Interface mutations in a minibinder against a DUF1203 domain-containing protein

The starting design was an 89-residue minibinder that laid two helices against a DUF1203 domain-containing protein from Pseudomonadota. All structures and binding outcomes here were computed, and none was measured.

Target sequence: MGFQISALEVDQFSHLFGQDEEELARQGVRRMVVDDKPGVPCRVSLQDVEVGEQVLLVNFEHHSMPTPFRASHAIFIQEWASTAIVDENVVPEMFRSRLLSVRAFDSAGMMIDADVIDGESLESLIERMLENEPVEYLHIHNARPGCYVGLVERTG

Starting design: GLTEEELRELLRRELKSKLRNFFLFAAAEYRKLHRTERGREQLREIVRNGRRSMATYFRRFPEYERLFDDFVRGISTTPVEEFLRRLEQ

The two are predicted to dock like this:
Amino acid sequence: MGFQISALEVDQFSHLFGQDEEELARQGVRRMVVDDKPGVPCRVSLQDVEVGEQVLLVNFEHHSMPTPFRASHAIFIQEWASTAIVDENVVPEMFRSRLLSVRAFDSAGMMIDADVIDGESLESLIERMLENEPVEYLHIHNARPGCYVGLVERTG
Amino acid sequence: GLTEEELRELLRRELKSKLRNFFLFAAAEYRKLHRTERGREQLREIVRNGRRSMATYFRRFPEYERLFDDFVRGISTTPVEEFLRRLEQ
């Protein structure tokens, strides 16, 4: 059984690119410079943004299903980023360096499982959760701050 | 408010700042991505994103769109500092 990790599509955010600080602020968006190591994870490129580079901090509704689990969180997007293309069964490096919360949803968008795992071991949890037939997709979050990071789906 | 000339100069400064940031970002991505076909496809998307984000400015200042195009054409052969220097002229 295989899995696919997916980035957010850049086109969901490209309308923000190039806007000045006042325009961004009116939309609740902040442009920031990365000043700590490791950098912040971009949800479009699925890479850590390097110190000194600029990101947009955006409130994003990562679970829009009409259930009690509808949810939004602040996430980082590197301006002009290209959407990551992730190979089947590959976990991007930025996941492996973090403590992650993984949430499993059924086809109705109800959460039916959840666990926390060291990102180095993420594959084992993904495989275990996707073996459960009712599970349709997983969401990966940073465990401590709670922000959405990526989508996981079964490939087979 | 601002006269038409003052507004035009303000917009020019804004565009130059955006181009500076874009050239630095795209050059860094080029170094990471240029060696594979997948990476070159991603670089094309980055260029498209940059151009779209500055389209309104380029209509007002076509000389800067030509500089953007020169940067894209020269990204593999010319250090980014050359384009930054031209931007400040």
């Amino acid at each position: 059984m295989g899995f696919q990790i997916s980035a957010l599509e850049v086109d969901q955010f490209s309308h923000l690119f190039g806007q000045d600080e006042e325009e961004l602020a009116r939309q609740g968006v902040r442009r920031m410079v990365v000043d700590d190591k490791p950098g912040v994870p971009c949800r479009v490129s699925l890479q850590d943004v390097e110190v000194g580079e600029q990101v947009l901090l955006v409130n994003f509704e990562h679970h829009s299903m009409p259930t009690p689990f509808r949810a939004s969180h602040a996430i980082f997007i590197q301006e002009w980023a290209s959407t990551a293309i992730v190979d089947e069964n590959v976990v991007p490096e930025m996941f492996r360096s973090r403590l992650l919360s993984v949430r499993a949803f059924d086809s109705a968008g109800m959460m039916i499982d959840a666990d926390v795992i060291d990102g180095e071991s993420l594959e084992s949890l993904i495989e275990r959760m996707l073996e459960n037939e009712p599970v349709e997709y997983l969401h990966i979050h940073n465990a401590r701050p709670g922000c959405y990071v990526g989508l996981v789906e079964r490939t087979g | 408010g601002l006269t038409e000339e003052e507004l035009r100069e303000l917009l020019r400064r804004e565009l130059k700042s955006k181009l500076r940031n874009f050239f630095l970002f795209a050059a860094a991505e080029y170094r990471k991505l240029h060696r594979t076909e997948r990476g070159r496809e991603q670089l094309r998307e980055i260029v498209r994103n940059g151009r779209r984000s500055m389209a309104t400015y380029f209509r007002r200042f076509p000389e800067y769109e030509r500089l953007f195009d020169d940067f894209v054409r020269g990204i593999s052969t010319t250090p980014v500092e050359e384009f930054l220097r031209r931007l400040e002229q």

The binder's helices met around W80, in a target loop. From helix 1, N21, F22 and F25 lay against it, and from helix 2, N49 and S53 reached both it and the target's F17. The binder's Q42, E45 and I46 followed the loop to S82, while its K32 and R38 formed salt bridges with the target's E50 and D87. Each step mutated the working design, meaning the best so far.

Step 1 combined F25N in helix 1 with G50D in helix 2. F25 had rested against the target's Q78 and W80, and G50 had grazed W80. Against the working design, the variant lost on predicted affinity. It could not be placed reliably on the target. Removing an aromatic ring and adding a charge may each have made a poorer surface for the tryptophan.

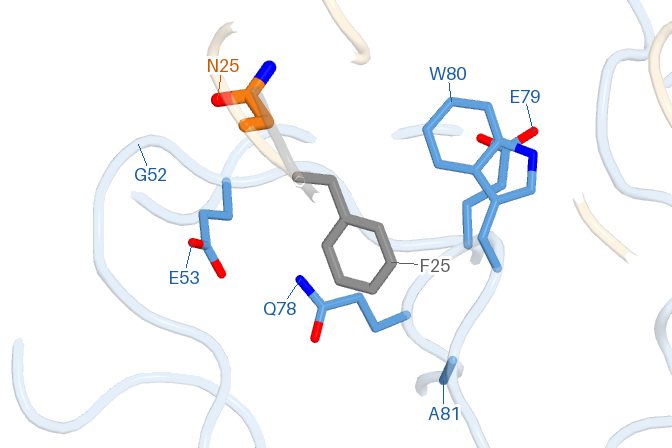
F25N is laid onto the earlier design's pose near the target's Q78 and W80, with the old side chain gray, the new one orange and target residues blue. Here and below, any dashes link polar atoms that lie close in one sampled model; a bond that most other predictions lack is treated as absent in the text.

Step 2 paired F25M with Q42Y. F25 had covered the target's Q78 and W80, while Q42, in helix 2, had touched S82 and hydrogen-bonded to the T83 backbone. The variant was predicted to engage the target less strongly than the working design did. Its binding position was uncertain. Methionine is hydrophobic but lacks a flat ring, and tyrosine may have been unable to reproduce the glutamine's backbone bond.

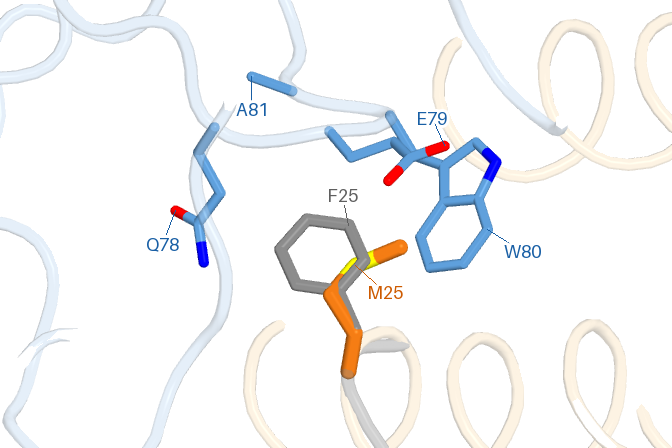
F25M is overlaid on the earlier pose beside the target's Q78 and W80.

Step 3 made E14D and S53D. E14, in helix 1, had sat near the like charge of the target's D20, and S53, in helix 2, had touched F17 and hydrogen-bonded to W80. Compared with the working design, this binder showed a loss of computed affinity. No dependable pose emerged. E14D preserved the negative charge, and S53D probably added another where aromatic neighbors would hinder its solvation.

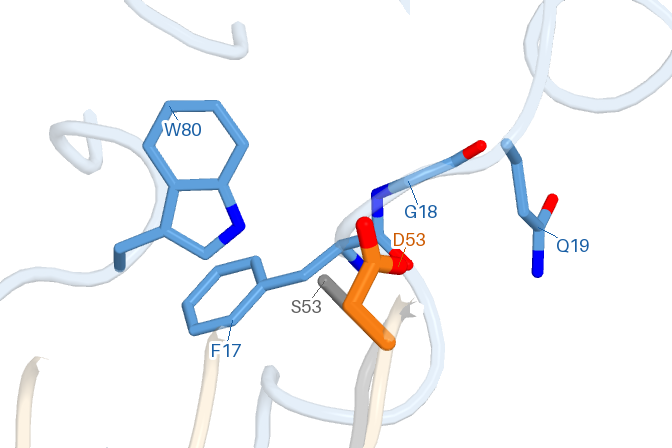
S53D is shown on the earlier pose with the target's F17 and W80.

Step 4 introduced F25W and N49W. F25 had met the target's Q78 and W80, while N49 had touched F17 and W80 and hydrogen-bonded to the backbone of W80 and A81. The variant was expected to bind more loosely. Its placement was unresolved. Two bulky indole rings may have crowded the target loop, and position 49 had given up an amide well suited to backbone bonding.

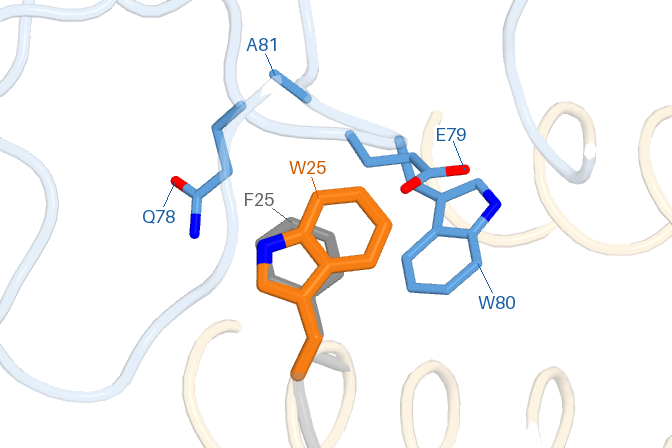
F25W is superimposed on the earlier pose next to the target's Q78 and W80.

Step 5 tried K32Y and S53W. K32 had paired with the target's E50, and S53 had nestled against F17 and W80. The model indicated a weaker interface. It gave no trustworthy arrangement of the two proteins. Tyrosine could not supply the salt bridge, and tryptophan was probably too large for the serine's space. The starting design remained the working design.

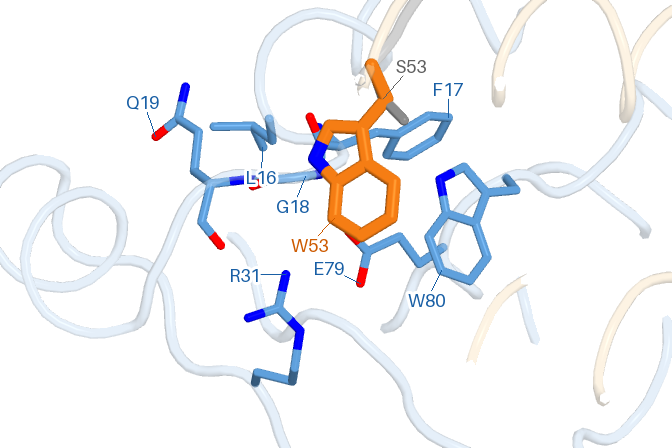
S53W is laid onto the earlier pose among target residues including F17, R31 and W80.

Step 6 made A28R in helix 1 and T56R in helix 2. A28 had only brushed the target's E53, and T56 had made no lasting contact. The variant won on predicted affinity by a wide margin. R28 lay along the target's E53 and formed a salt bridge with it, R56 formed one with E23, and the binder's E14 no longer sat close to D20. Long, positive side chains apparently reached acidic groups that the short ones could not, although neither mutation was tested alone. Both were carried into the working design.

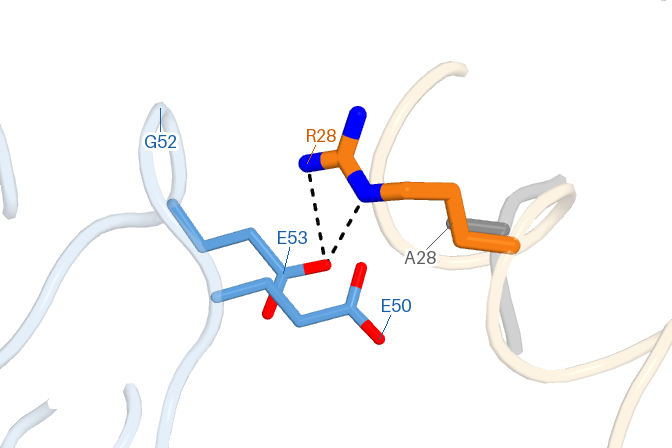
A28R is shown with the target's E50, G52 and E53.

Step 7 combined E45L and R52K in helix 2. E45 had touched the target's V10 and S82 and hydrogen-bonded to the T83 backbone, and R52 had hydrogen-bonded to S14. The variant was predicted to engage the target far less strongly. Its pose was unreliable. Leucine's side chain cannot form hydrogen bonds, and lysine keeps arginine's charge with less reach, so either polar link may have suffered.

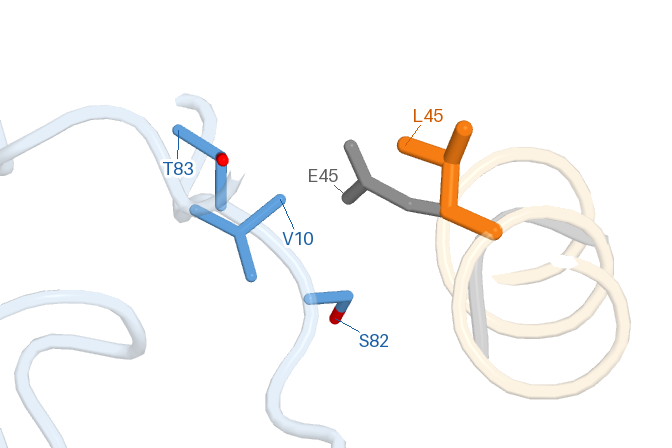
E45L is overlaid on the earlier pose beside the target's V10, S82 and T83.

Step 8 paired F25W with Q42E. F25 had lain against the target's Q78 and W80, and Q42 had met S82 and the T83 backbone. This binder showed a large loss of computed affinity. No clear binding position was found. Glutamate matches glutamine in size but lacks its hydrogen-bond donor and may have been unwelcome on this acidic target. The larger ring at 25 could equally have been responsible.

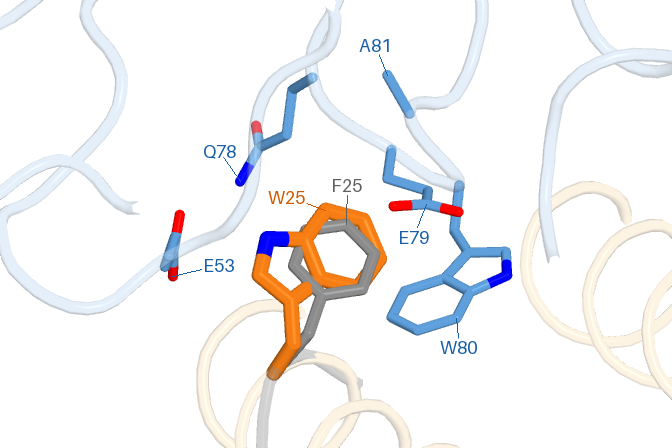
F25W is shown on the earlier pose with the target's E53, Q78 and W80.

Step 9 made R48Q and R56M in helix 2. R48 had no persistent target contact, whereas R56 held the salt bridge to the target's E23. The variant was expected to bind much more loosely. Neither new residue made a lasting contact. The binder's E45 left the target's V10 but gained a hydrogen bond to S82, and N49 gained contact with W80 and its backbone. Losing the E23 bridge was the likeliest cause, though the drop in overall positive charge may also have mattered.

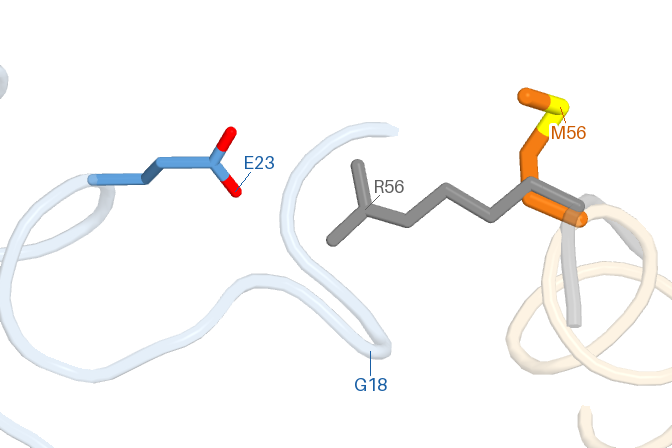
R56M is shown with the target's G18 and E23.

Step 10 tried F25W with S53T. F25 had contacted the target's Q78 and W80, and S53 had touched F17 while hydrogen-bonding to W80. The model indicated a greatly weakened interface. The complex was too uncertain to yield contacts. Threonine retains the hydroxyl, but its extra methyl group may have been hard to accommodate. Since F25W had lost with other partners too, the threonine's share was unclear.

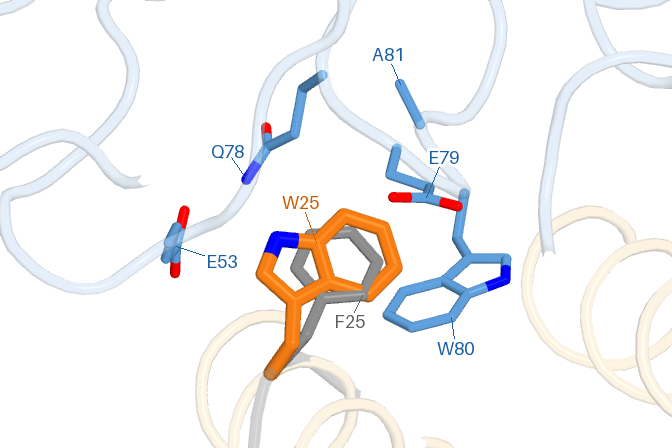
F25W is superimposed on the earlier pose near the target's Q78, W80 and A81.

Step 11 introduced Q42R and R48E. Q42 had touched the target's S82 and bonded to the T83 backbone, while R48 had no regular partner. The variant lost heavily on predicted affinity. It found no convincing placement. Arginine may have been too long for the glutamine's backbone bond, and reversing the charge at 48 may have reduced attraction to the acidic target.

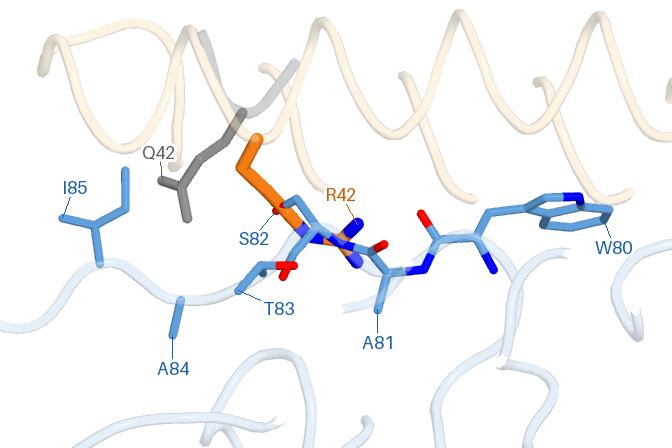
Q42R is laid onto the earlier pose along the target's loop from W80 to I85.

Step 12 combined F22M in helix 1 with R48M. F22 had leaned on the target's W80, and R48 had made no stable contact. The variant was predicted to engage the target much less strongly. Its position remained in doubt. Losing an aromatic partner for W80 was a plausible cause, but a contribution from R48 could not be excluded.

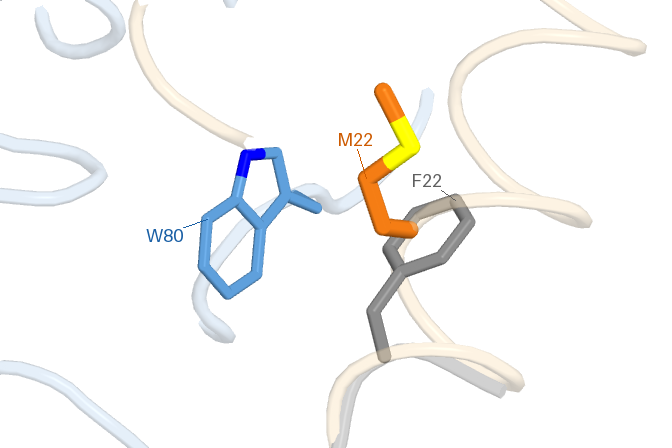
F22M is shown beside the target's W80.

Step 13 made K18S and N21A in helix 1. K18 had hydrogen-bonded to the backbone of the target's G18, and N21 had touched W80. This binder showed a large gain in computed affinity. S18 just grazed W80, and A21 fitted against the target's Q54 and W80. The binder's N49 gained contact with W80 and a bond to the A81 backbone, and R28 reached the target's E50, while K32 lost its bridge to that residue. Smaller side chains may have let the helices settle more snugly around W80, and alanine also favors a helix. The pair joined the working design, with the credit undivided.

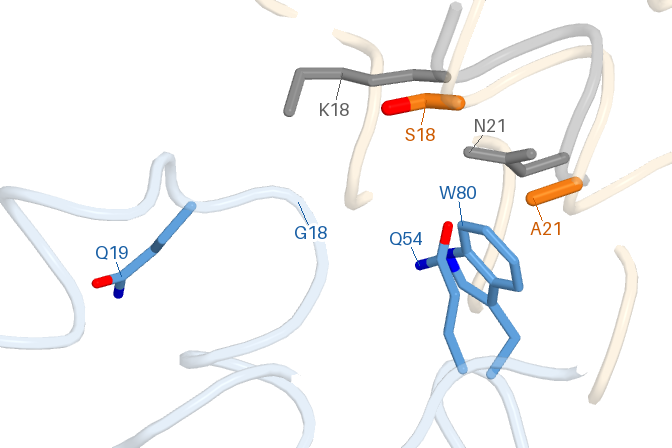
N21A and K18S are shown with the target's G18, Q19, Q54 and W80.

Step 14 paired S53R with R56S. S53 had met the target's F17 and W80, and R56 had bridged to E23. The variant was expected to bind far more loosely. No reliable complex was obtained. Arginine probably crowded the site at 53, while serine at 56 had neither the charge nor the length for the bridge.

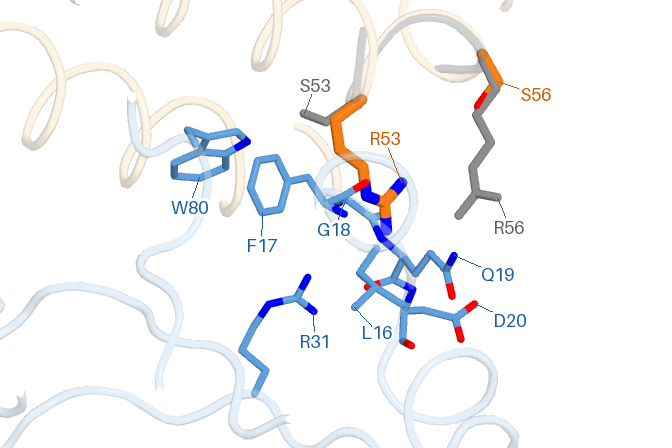
S53R and R56S are overlaid on the earlier pose near the target's F17, D20 and W80.

Step 15 made L10A in helix 1 and N49R. L10 had no lasting target contact, while N49 had touched the target's F17 and W80 and bonded to the A81 backbone. The model indicated a much weaker interface. A10 stayed out of contact. R49 touched the target's V10 and W80 and hydrogen-bonded to S82 and the W80 and A81 backbone, but left F17. Elsewhere, the binder's R28 no longer lay along E53, R38 lost its bridge to D87, and Q42 lost its bond to T83. The longer residue may have gained local bonds by displacing the wider interface, and L10A may have loosened the binder's own fold.

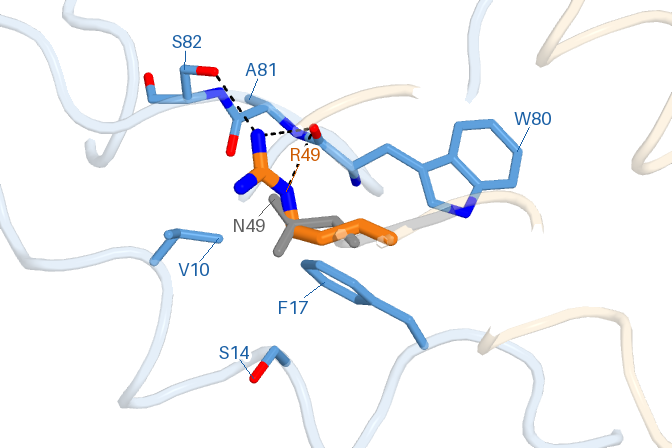
N49R is shown with the target's V10, F17, W80, A81 and S82.

Step 16 combined E45G and G50A. E45 had touched the target's V10 and hydrogen-bonded to S82 and the T83 backbone, and G50 had skimmed W80. The variant lost on predicted affinity. G45 made no sustained contact, while A50 and the binder's S18 settled against W80, A21 reached the target's E53, and L24 reached G52. However, the binder's R28 no longer lay along E53, R38 lost its bridge to D87, and Q42 left S82. The new contacts apparently did not compensate for these losses and the missing glutamate, and glycine may also have destabilized helix 2.

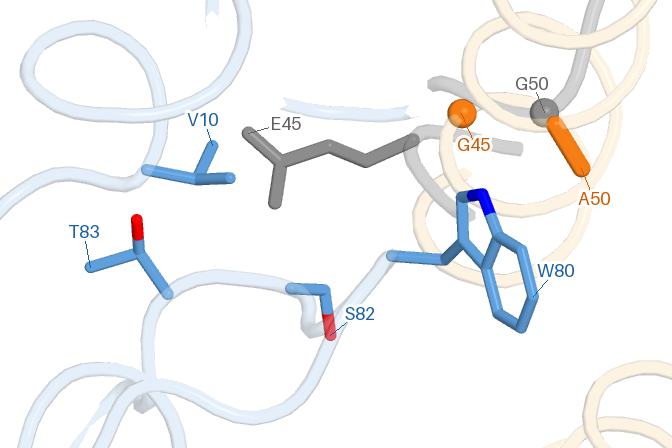
E45G and G50A are shown with the target's V10, W80, S82 and T83.

The best design was the one from step 13, carrying K18S, N21A, A28R and T56R. Its interface was modelled with confidence, and it was predicted to bind far better than the start.

Final design: GLTEEELRELLRRELKSSLRAFFLFAAREYRKLHRTERGREQLREIVRNGRRSMARYFRRFPEYERLFDDFVRGISTTPVEEFLRRLEQ

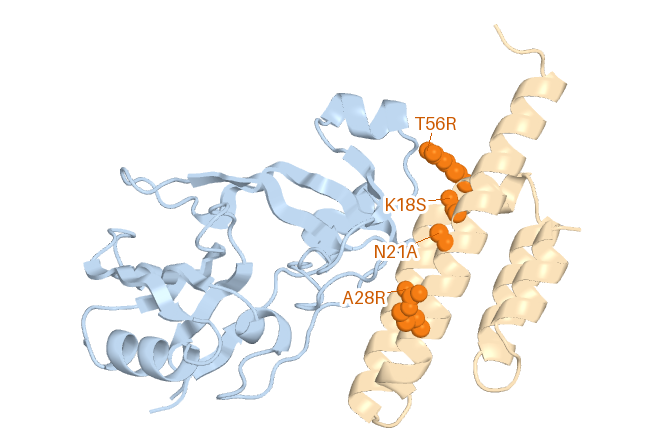
The whole final complex is shown with the target pale blue, the binder pale orange and the side chains that differ from the start as orange spheres.

The predictions favored a close fit around the target's W80 and F17, with phenylalanine at binder positions 22 and 25, small residues at 18 and 21, asparagine at 49 and serine at 53. They favored keeping Q42 and E45 for hydrogen bonds to the target's S82 and T83, and arginines at binder positions 28, 38 and 56 to meet the target's E53, D87 and E23. They went against variants with added bulk at 25, 49 or 53, acids at 50 or 53, or lost polar groups at 45 or 56. R48 also seemed worth keeping despite having no steady contact, since every variant replacing it fared much worse. Because all mutations came in pairs, each preference for a single position remained an inference.